Target, the toxin HicA from an Actinomycetes bacterium: MKKIEKSLRNLRNNPENAQFAELLAVCVYFFGKPHRHGGSHIVFRTGLLEDPRIVIQARGKSAMGYQVRQLLMLIDKMERDSSHD
Starting binder, a nanobody (VHH): QVQLVETGGGLVQAGGSLRLSCAASGRTAYVNVMAWFRQAPGTEREFVALIYKDEDTKYADSVKGRFVISRDNDKNMAYLQMNSLKSEDTAIYYCGAGLALVGLDIEELEKRLYWGQGTQVTVSS

Computed backbone of the complex, before any changes:
């Protein structure tokens, strides 16, 4: 729990210079184990109609900034959808 | 939007074991946590155990070492294996499920979960 909280905070604070390991950990926290794993691409099924997949890939030890931003936008959307219930 | 059905409750002798199941349906894409809470008559509902989609777990101190929570993500099921049962474990056990935002404490999480109708567990001496 505390580890994932730190990872999400790091992603939010500096998405353009994020660590891939932290991006991966946050994806696993929200979506579980990936459904496809091959090459440099890791695919998570979200179960959401509008955003059915998240694809992430490493650049060395770094995450790709736009993938971090995509994840953060999806988390924010999920938070909004859940709070209106 | 998320429906939860608990099964497996019943009457059991002290020292015995019981296994509860919880099936989630509906908008299960928004379910990254499943939890068990319990409520005895005249008390507030109290936390028992939770499990995240990455299978990390948390337990109330009163049940550590005796209860084991698990889940099947493909079936959207959670299970609570209850061993070494005591009379003070007698309660209605509620399954909860929803989106666990990072940084929420148990009290805050409880307010955000969808809840089942509960299943009675009675431990006799």
């Amino acid at each position: 729990m505390k580890k994932i909280e730190k990872s999400l905070r790091n992603l939010r604070n500096n998405p353009e210079n994020a660590q891939f390991a932290e991006l991966l950990a946050v994806c696993v926290y929200f979506f579980g184990k990936p459904h496809r794993h091959g090459g440099s691409h890791i695919v998570f099924r979200t179960g959401l109609l509008e955003d059915p997949r998240i694809v992430i890939q490493a650049r060395g030890k770094s995450a790709m900034g736009y993938q971090v931003r995509q994840l953060l936008m999806l988390i924010d959307k999920m938070e909004r959808d859940s709070s209106h219930d | 939007q998320v429906q939860l059905v608990e099964t497996g409750g019943g009457l059991v002798q002290a020292g015995g074991s019981l296994r509860l199941s919880c099936a989630a349906s509906g908008r299960t894409a928004y379910v990254n946590v499943m939890a068990w809470f319990r409520q005895a008559p005249g008390t507030e509902r109290e936390f028992v155990a939770l499990i995240y989609k990455d299978e990390d777990t948390k337990y109330a101190d009163s049940v550590k070492g005796r209860f084991v929570i698990s889940r099947d993500n493909d079936k959207n099921m959670a299970y609570l294996q209850m061993n070494s049962l005591k009379s003070e474990d007698t309660a209605i056990y509620y399954c909860g499920a929803g989106l666990a935002l990072v940084g929420l404490d148990i009290e805050e999480l409880e307010k955000r979960l969808y809840w089942g109708q509960g299943t009675q567990v009675t431990v006799s001496s």

HicA toxins belong to bacterial toxin–antitoxin systems, where they cut RNA. The binder meets this one mainly through two loops, CDR1 and CDR3, with help from CDR2. At the centre of the target's site is a greasy patch: Leu8, Val28, Tyr29, Phe30 and Met78. Around it lie acidic and polar residues, among them Glu5, Glu79, Asp81 and Ser82. In the starting model, the binder's Val102 and Leu99 press on the greasy part, while its Tyr30 hydrogen-bonds to the target's Asp81. Everything here, structures and outcomes alike, is a structure prediction model's opinion of the interface; none of it was measured in a laboratory.

Each mutant below is compared with the parent sequence, meaning the best design so far.

Begin with L101F. Leu101, in the binder's CDR3, rests against the target's Glu79, and the mutation swaps it for a larger, aromatic side chain. Does L101F reduce the binder's predicted affinity for the target?

Prediction: Yes, affinity seems to decrease. Phe101 still touches Glu79 and reaches Ser82 too. Perhaps an aromatic ring gains little from such polar neighbours. The parent sequence stays as it was.

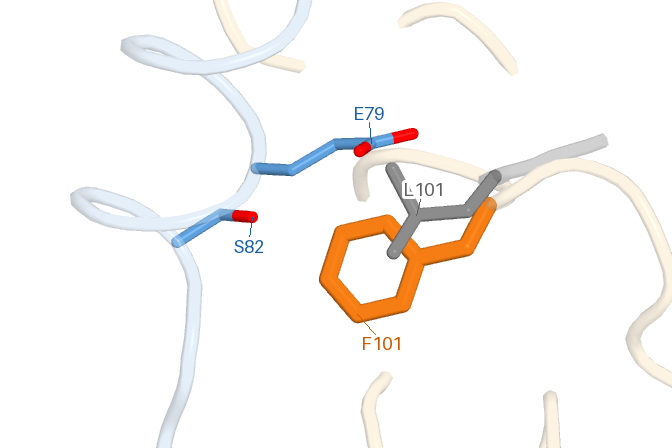
L101F beside the target's Glu79 and Ser82, with the old side chain in gray, the new one in orange and the target's residues in blue. Throughout, dashed lines are the polar contacts of just the one model drawn; the text counts only contacts that most of the models share.

Next comes a double mutant, Y52W/V102W. Tyr52 in CDR2 lies on the target's Tyr29; Val102 in CDR3 touches Glu5, Leu8 and Tyr29. Both become tryptophan. Does the pair make the modelled association less stable?

Prediction: Yes, much less stable. The model no longer places either tryptophan with confidence. Bulk may be the problem, but the two mutations came together, so neither can be blamed alone. The parent sequence is kept.

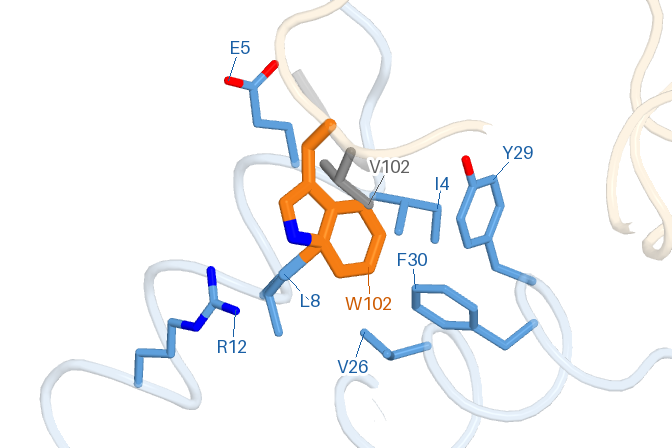
V102W, from the double mutant, near the target's Ile4, Glu5, Leu8, Arg12, Val26, Tyr29 and Phe30.

Now Val102 changes by itself, to arginine: V102R. The old side chain is small and greasy, and touches Glu5, Leu8 and Tyr29; the new one is long and positively charged. How is predicted binding affected?

Prediction: Very negatively. Again there is no trustworthy placement for the new residue. Glu5 could in principle attract arginine, but a long charged chain probably sits poorly beside Leu8 and Tyr29. The parent sequence remains.

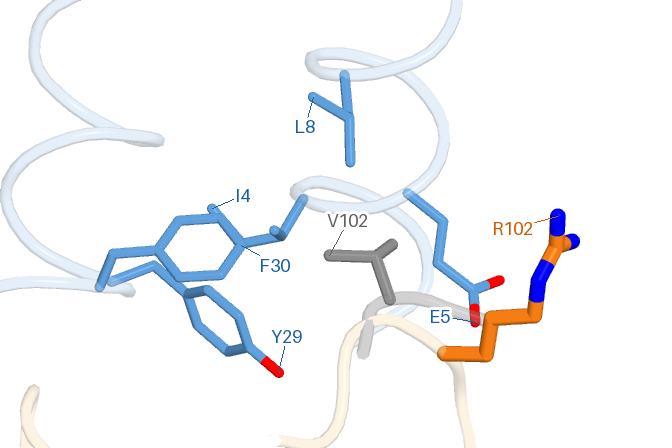
V102R near the target's Ile4, Glu5, Leu8, Tyr29 and Phe30.

In CDR2, Asp54 packs against the target's Val28 and Tyr29. D54N keeps nearly the same shape but removes the negative charge. Where does this mutant stand relative to the parent sequence in predicted binding?

Prediction: Ahead of it. Asn54 touches the same two residues, so the contacts don't explain the gain. One possible reason is that a negative charge has no evident partner beside Val28 and Tyr29. D54N is carried forward into a new parent sequence.

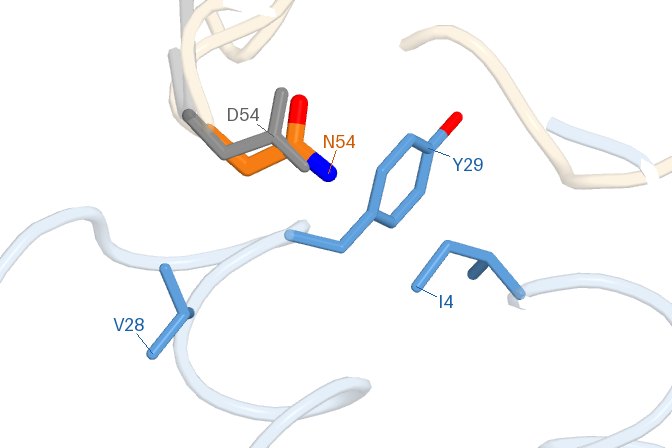
D54N near the target's Ile4, Val28 and Tyr29.

Tyr114, late in CDR3, only grazes the target's Asp85. Y114S replaces it with a much smaller side chain. Does the mutation reduce predicted affinity?

Prediction: No, affinity seems steady. Ser114 has no lasting contact with the target, and the tyrosine had little to lose. The parent sequence is unchanged.

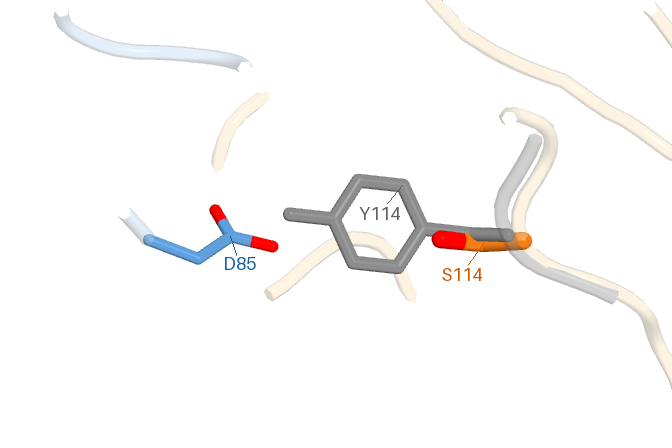
Y114S near the target's Asp85.

Tyr52 returns, this time as Y52R. In the current parent sequence it packs against the target's Met1 and Tyr29. Does arginine here make the modelled association less stable?

Prediction: Yes, less stable. Arg52 keeps both neighbours and even adds a hydrogen bond to Tyr29, but the binder's Asn32 lets go of Phe30. The aromatic ring may simply suit Met1 and Tyr29 better than a charged chain does. The mutation is dropped.

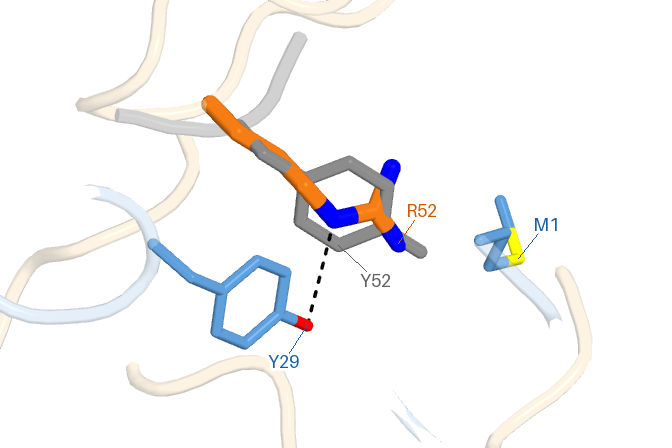
Y52R near the target's Met1 and Tyr29.

L101N puts a polar side chain where Leu101 packs against the target's Glu79. How is predicted binding affected?

Prediction: Negatively. Asn101 still touches Glu79, and the binder's Leu99 now reaches that residue as well. The likely cost is the greasy surface that leucine offered. The parent sequence stands.

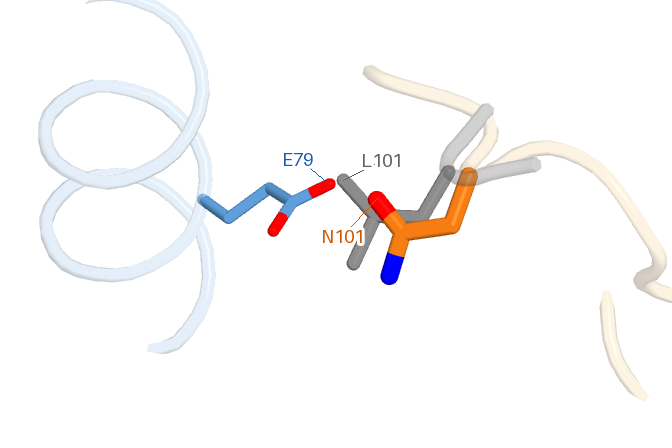
L101N near the target's Glu79.

Leu99, also in CDR3, covers the target's Phe30, Met78 and Ser82. L99H exchanges it for a more polar ring. Where does the mutant stand against the parent sequence in predicted binding?

Prediction: Behind it. His99 keeps all three contacts, yet Asn32 loses Phe30 and Lys53 loses Gly32. Histidine's polarity is probably a poorer match for Phe30 and Met78. The parent sequence stays.

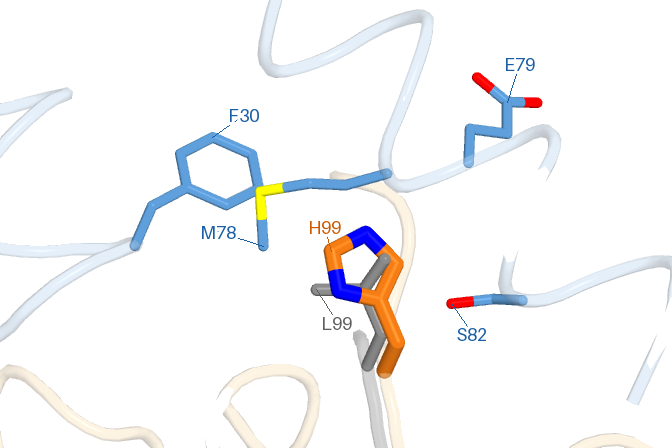
L99H near the target's Phe30, Met78, Glu79 and Ser82.

Two CDR3 mutations arrive together in L101V/G103N. Leu101 packs on the target's Glu79, while Gly103 just brushes Glu5. Does the pair reduce predicted affinity?

Prediction: No, affinity seems about level. Val101 touches Phe30 and Glu79, and Asn103 settles on Met1 and Glu5, but the neighbouring Val102 gives up Ile4, Leu8 and Tyr29. Gains and losses may cancel. The parent sequence is retained.

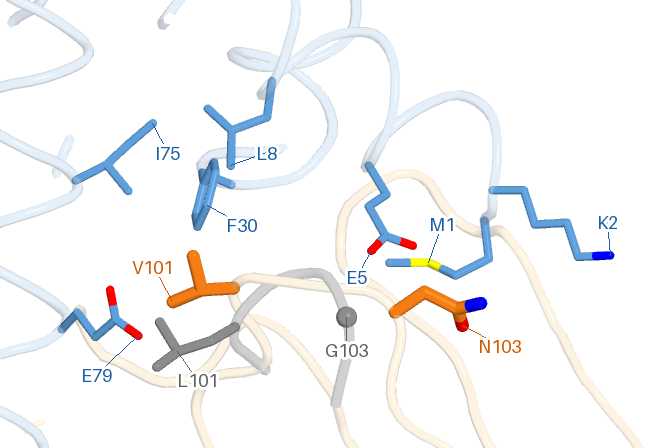
L101V/G103N near the target's Met1, Lys2, Glu5, Leu8, Phe30, Ile75 and Glu79.

Val102 of the parent sequence touches the target's Ile4, Glu5, Leu8 and Tyr29. V102P replaces it with proline, a compact and rigid nonpolar residue. Does this make the modelled association less stable?

Prediction: No, it becomes more stable. Pro102 keeps all four contacts and adds Phe30, which Leu101 now touches too. A compact nonpolar side chain appears to fit this greasy spot. V102P joins D54N in the new parent sequence.

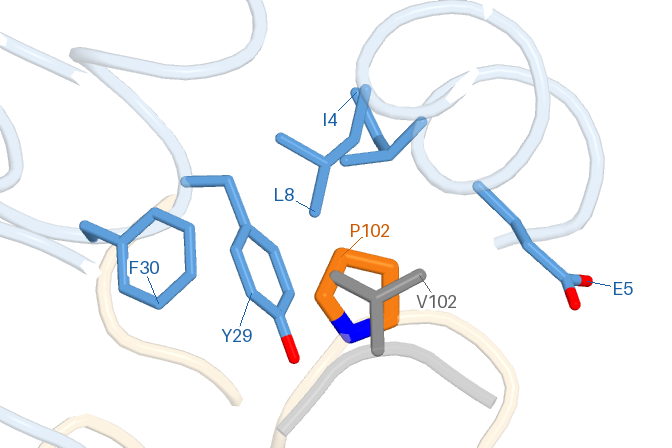
V102P near the target's Ile4, Glu5, Leu8, Tyr29 and Phe30.

P102T tests the same position with a small side chain that carries a hydroxyl group. Pro102 touches Ile4, Glu5, Leu8, Tyr29 and Phe30 on the target. How is predicted binding affected?

Prediction: Negatively. Thr102 keeps four of the five contacts but loses Phe30, and so does Leu101. The added polarity may also be unwelcome here. Proline stays.

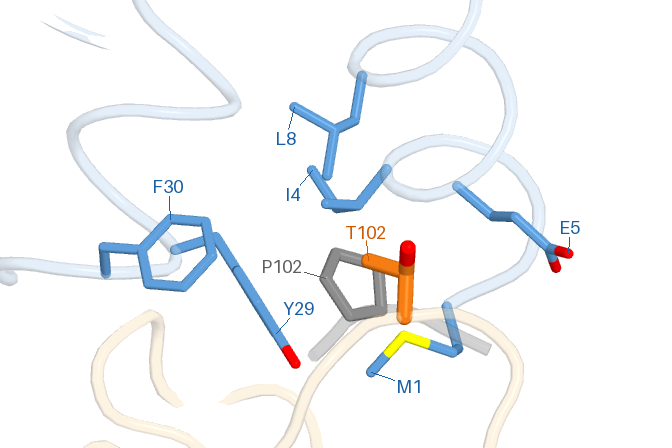
P102T near the target's Met1, Ile4, Glu5, Leu8, Tyr29 and Phe30.

L99R places a long, positive side chain where Leu99 packs on the target's Phe30, Met78 and Ser82. Where does the mutant stand relative to the parent sequence in predicted binding?

Prediction: Level with it. Arg99 still covers Phe30 and Met78 and forms a salt bridge with Glu79, while losing Ser82. Elsewhere the binder's Arg27 pairs with Asp85, and Ala29 leaves Leu48. The new charge pairing may pay for the lost greasy surface. The parent sequence is unchanged.

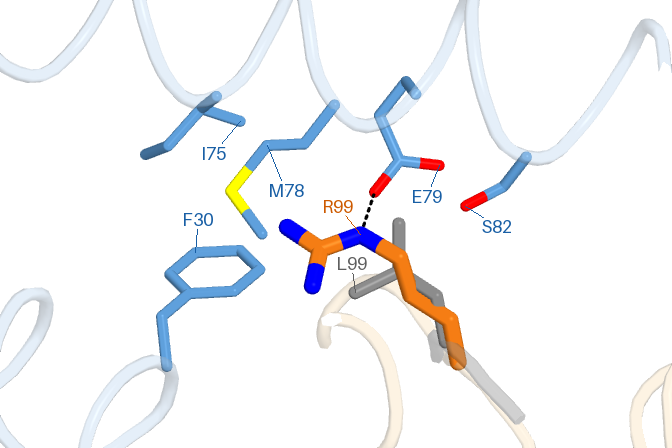
L99R near the target's Phe30, Ile75, Met78, Glu79 and Ser82.

The mutant V31R/Y114L changes one residue in CDR1 and one in CDR3. Neither Val31 nor Tyr114 has a lasting contact with the target in the parent sequence. Does the pair reduce predicted affinity?

Prediction: No, affinity seems to increase. Arg31 packs on Ser82 and forms a salt bridge with Asp85, which Leu114 only grazes. Tyr30 gains Gly47 and a side-chain hydrogen bond to the backbone of Ser82; Lys53 gains Phe30; Ala29 loses Leu48. Opposite charges offer a plausible reason, though the trial doesn't separate the two mutations. Both are carried forward.

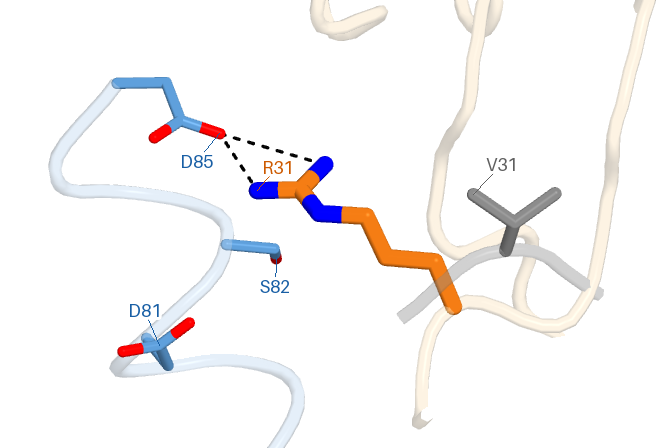
V31R, from the double mutant, near the target's Asp81, Ser82 and Asp85.

Ala100 in CDR3 holds the target's Tyr29 through a backbone hydrogen bond. A100G removes its small side chain. Does that make the modelled association less stable?

Prediction: No, stability is about the same. Gly100 keeps the bond, as expected when the backbone makes it, though Leu101 loses its own backbone bond to Tyr29. The parent sequence stays.

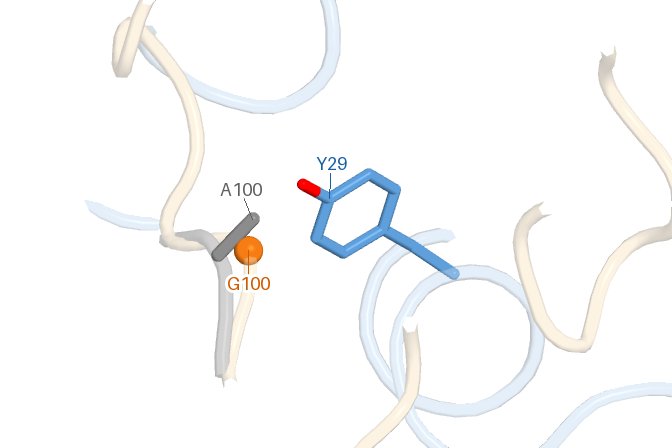
A100G near the target's Tyr29.

Arg112, in CDR3, has no steady contact with the target. R112E reverses its charge. How is predicted binding affected?

Prediction: Very negatively. Glu112 touches nothing on the target either, but Tyr30 loses its hydrogen bond to Asp81. That alone hardly explains so large a drop; a negative charge facing a site rich in acidic residues may contribute. The arginine is kept.

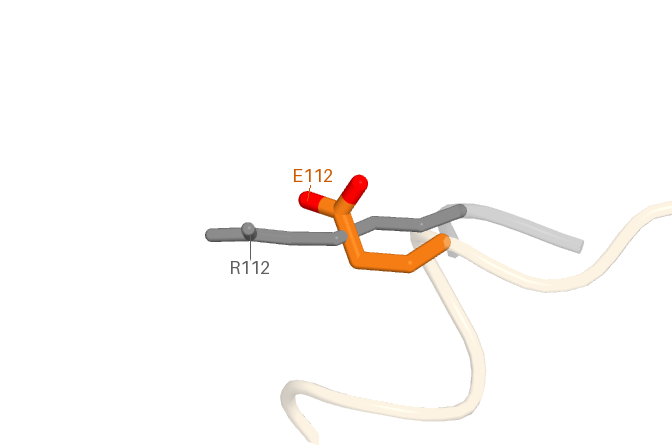
R112E, with no target residue close enough to be drawn.

Leu101 now packs on the target's Phe30 and Glu79, and its backbone hydrogen-bonds to Tyr29. L101P gives it proline's short ring. Where does this mutant stand against the parent sequence in predicted binding?

Prediction: Behind it. The backbone bond survives, but Pro101 touches neither Phe30 nor Glu79. The smaller side chain probably leaves that surface uncovered. Leucine remains.

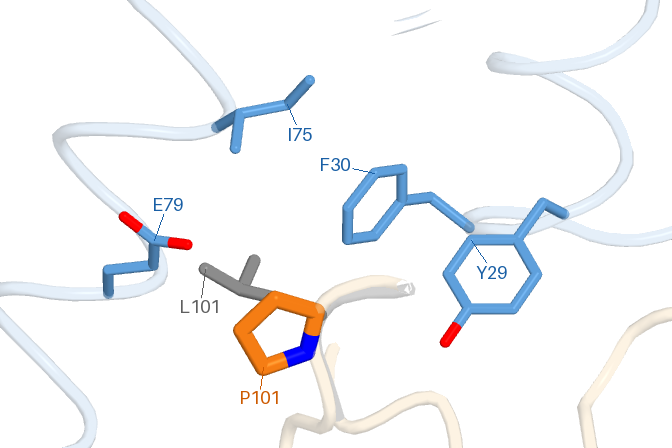
L101P near the target's Tyr29, Phe30, Ile75 and Glu79.

In G103L/L114I, Gly103 and Leu114 barely reach the target's Glu5 and Asp85 respectively; both receive branched, greasy side chains. Does the pair reduce predicted affinity?

Prediction: Yes, affinity seems to decrease. Leu103 packs on Glu5, Ile114 still only skims Asp85, and Pro102 loses Phe30. Added bulk at 103 may disturb its neighbour, but the mutations weren't tested apart. Neither is kept.

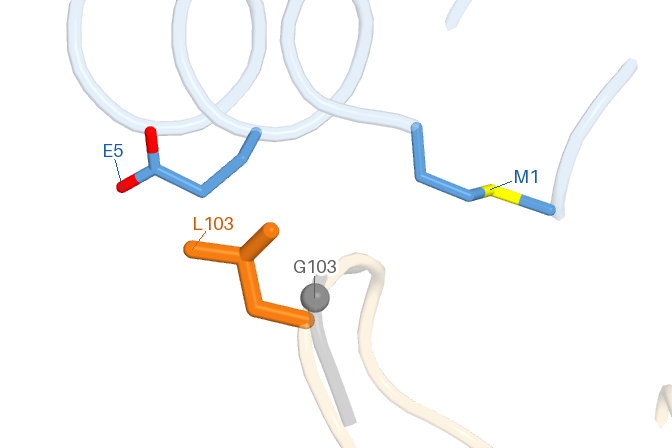
G103L, from the double mutant, near the target's Met1 and Glu5.

E55G/P102V pairs a CDR2 residue that has no steady target contact with Pro102, which covers Ile4, Glu5, Leu8, Tyr29 and Phe30. Does the pair make the modelled association less stable?

Prediction: Yes, less stable. Val102 touches only Glu5, Gly55 touches nothing, and Leu101 loses its backbone bond to Tyr29. Arg27 gains salt bridges with Asp81 and Asp85, and a side-chain hydrogen bond to Asp81's backbone, without making up the difference. Lost greasy contact is the likeliest cause, though E55G may share it. The parent sequence is final.

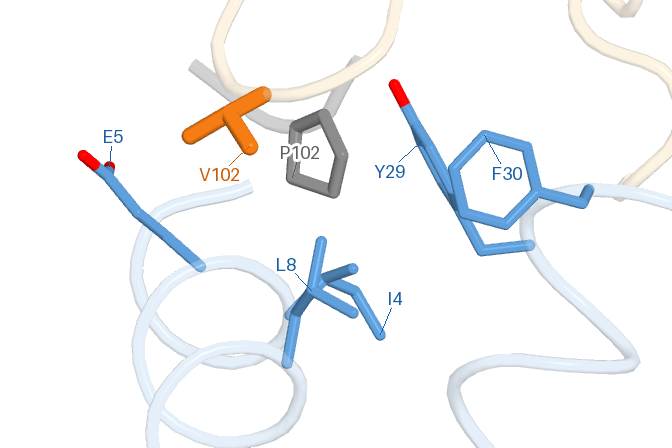
P102V, from the double mutant, near the target's Ile4, Glu5, Leu8, Tyr29 and Phe30.

The best design therefore carries V31R, D54N, V102P and Y114L, and is predicted to bind far better than the starting binder.

Final binder: QVQLVETGGGLVQAGGSLRLSCAASGRTAYRNVMAWFRQAPGTEREFVALIYKNEDTKYADSVKGRFVISRDNDKNMAYLQMNSLKSEDTAIYYCGAGLALPGLDIEELEKRLLWGQGTQVTVSS

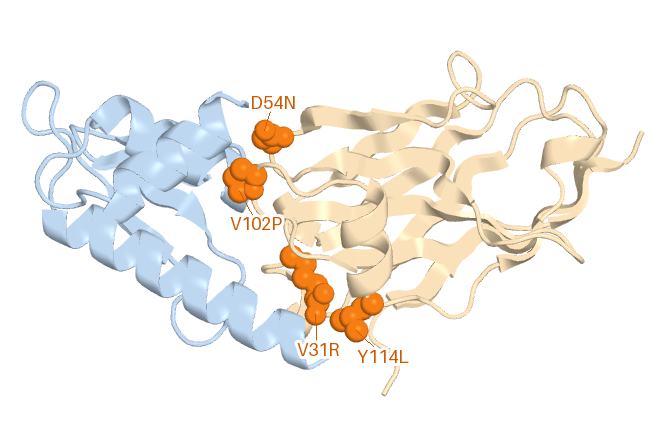
The whole final complex, with the target in pale blue, the binder in pale orange and the side chains that differ from the start as orange spheres.

So what does this target want from a binder? The predictions favor a compact, nonpolar residue at 102, against Ile4, Leu8, Tyr29 and Phe30: proline does best, valine serves less well, and threonine and arginine do worse. At 101 they favor leucine over phenylalanine, asparagine or proline; valine held level, but only alongside G103N. Position 99 accepts leucine, or arginine paired with Glu79, but not histidine. Tyrosine is preferred to arginine at 52, and asparagine to aspartate at 54. At 100, alanine and glycine serve equally, since the backbone does the holding.

Near the acidic edge, Arg31 looks useful beside Asp85, though it came with Y114L, and Tyr30, never varied, makes many of the contacts there. Avoid a negative charge at 112, even though that residue touches nothing, and be wary of bulk at 102 and 103, where the evidence comes partly from paired mutations.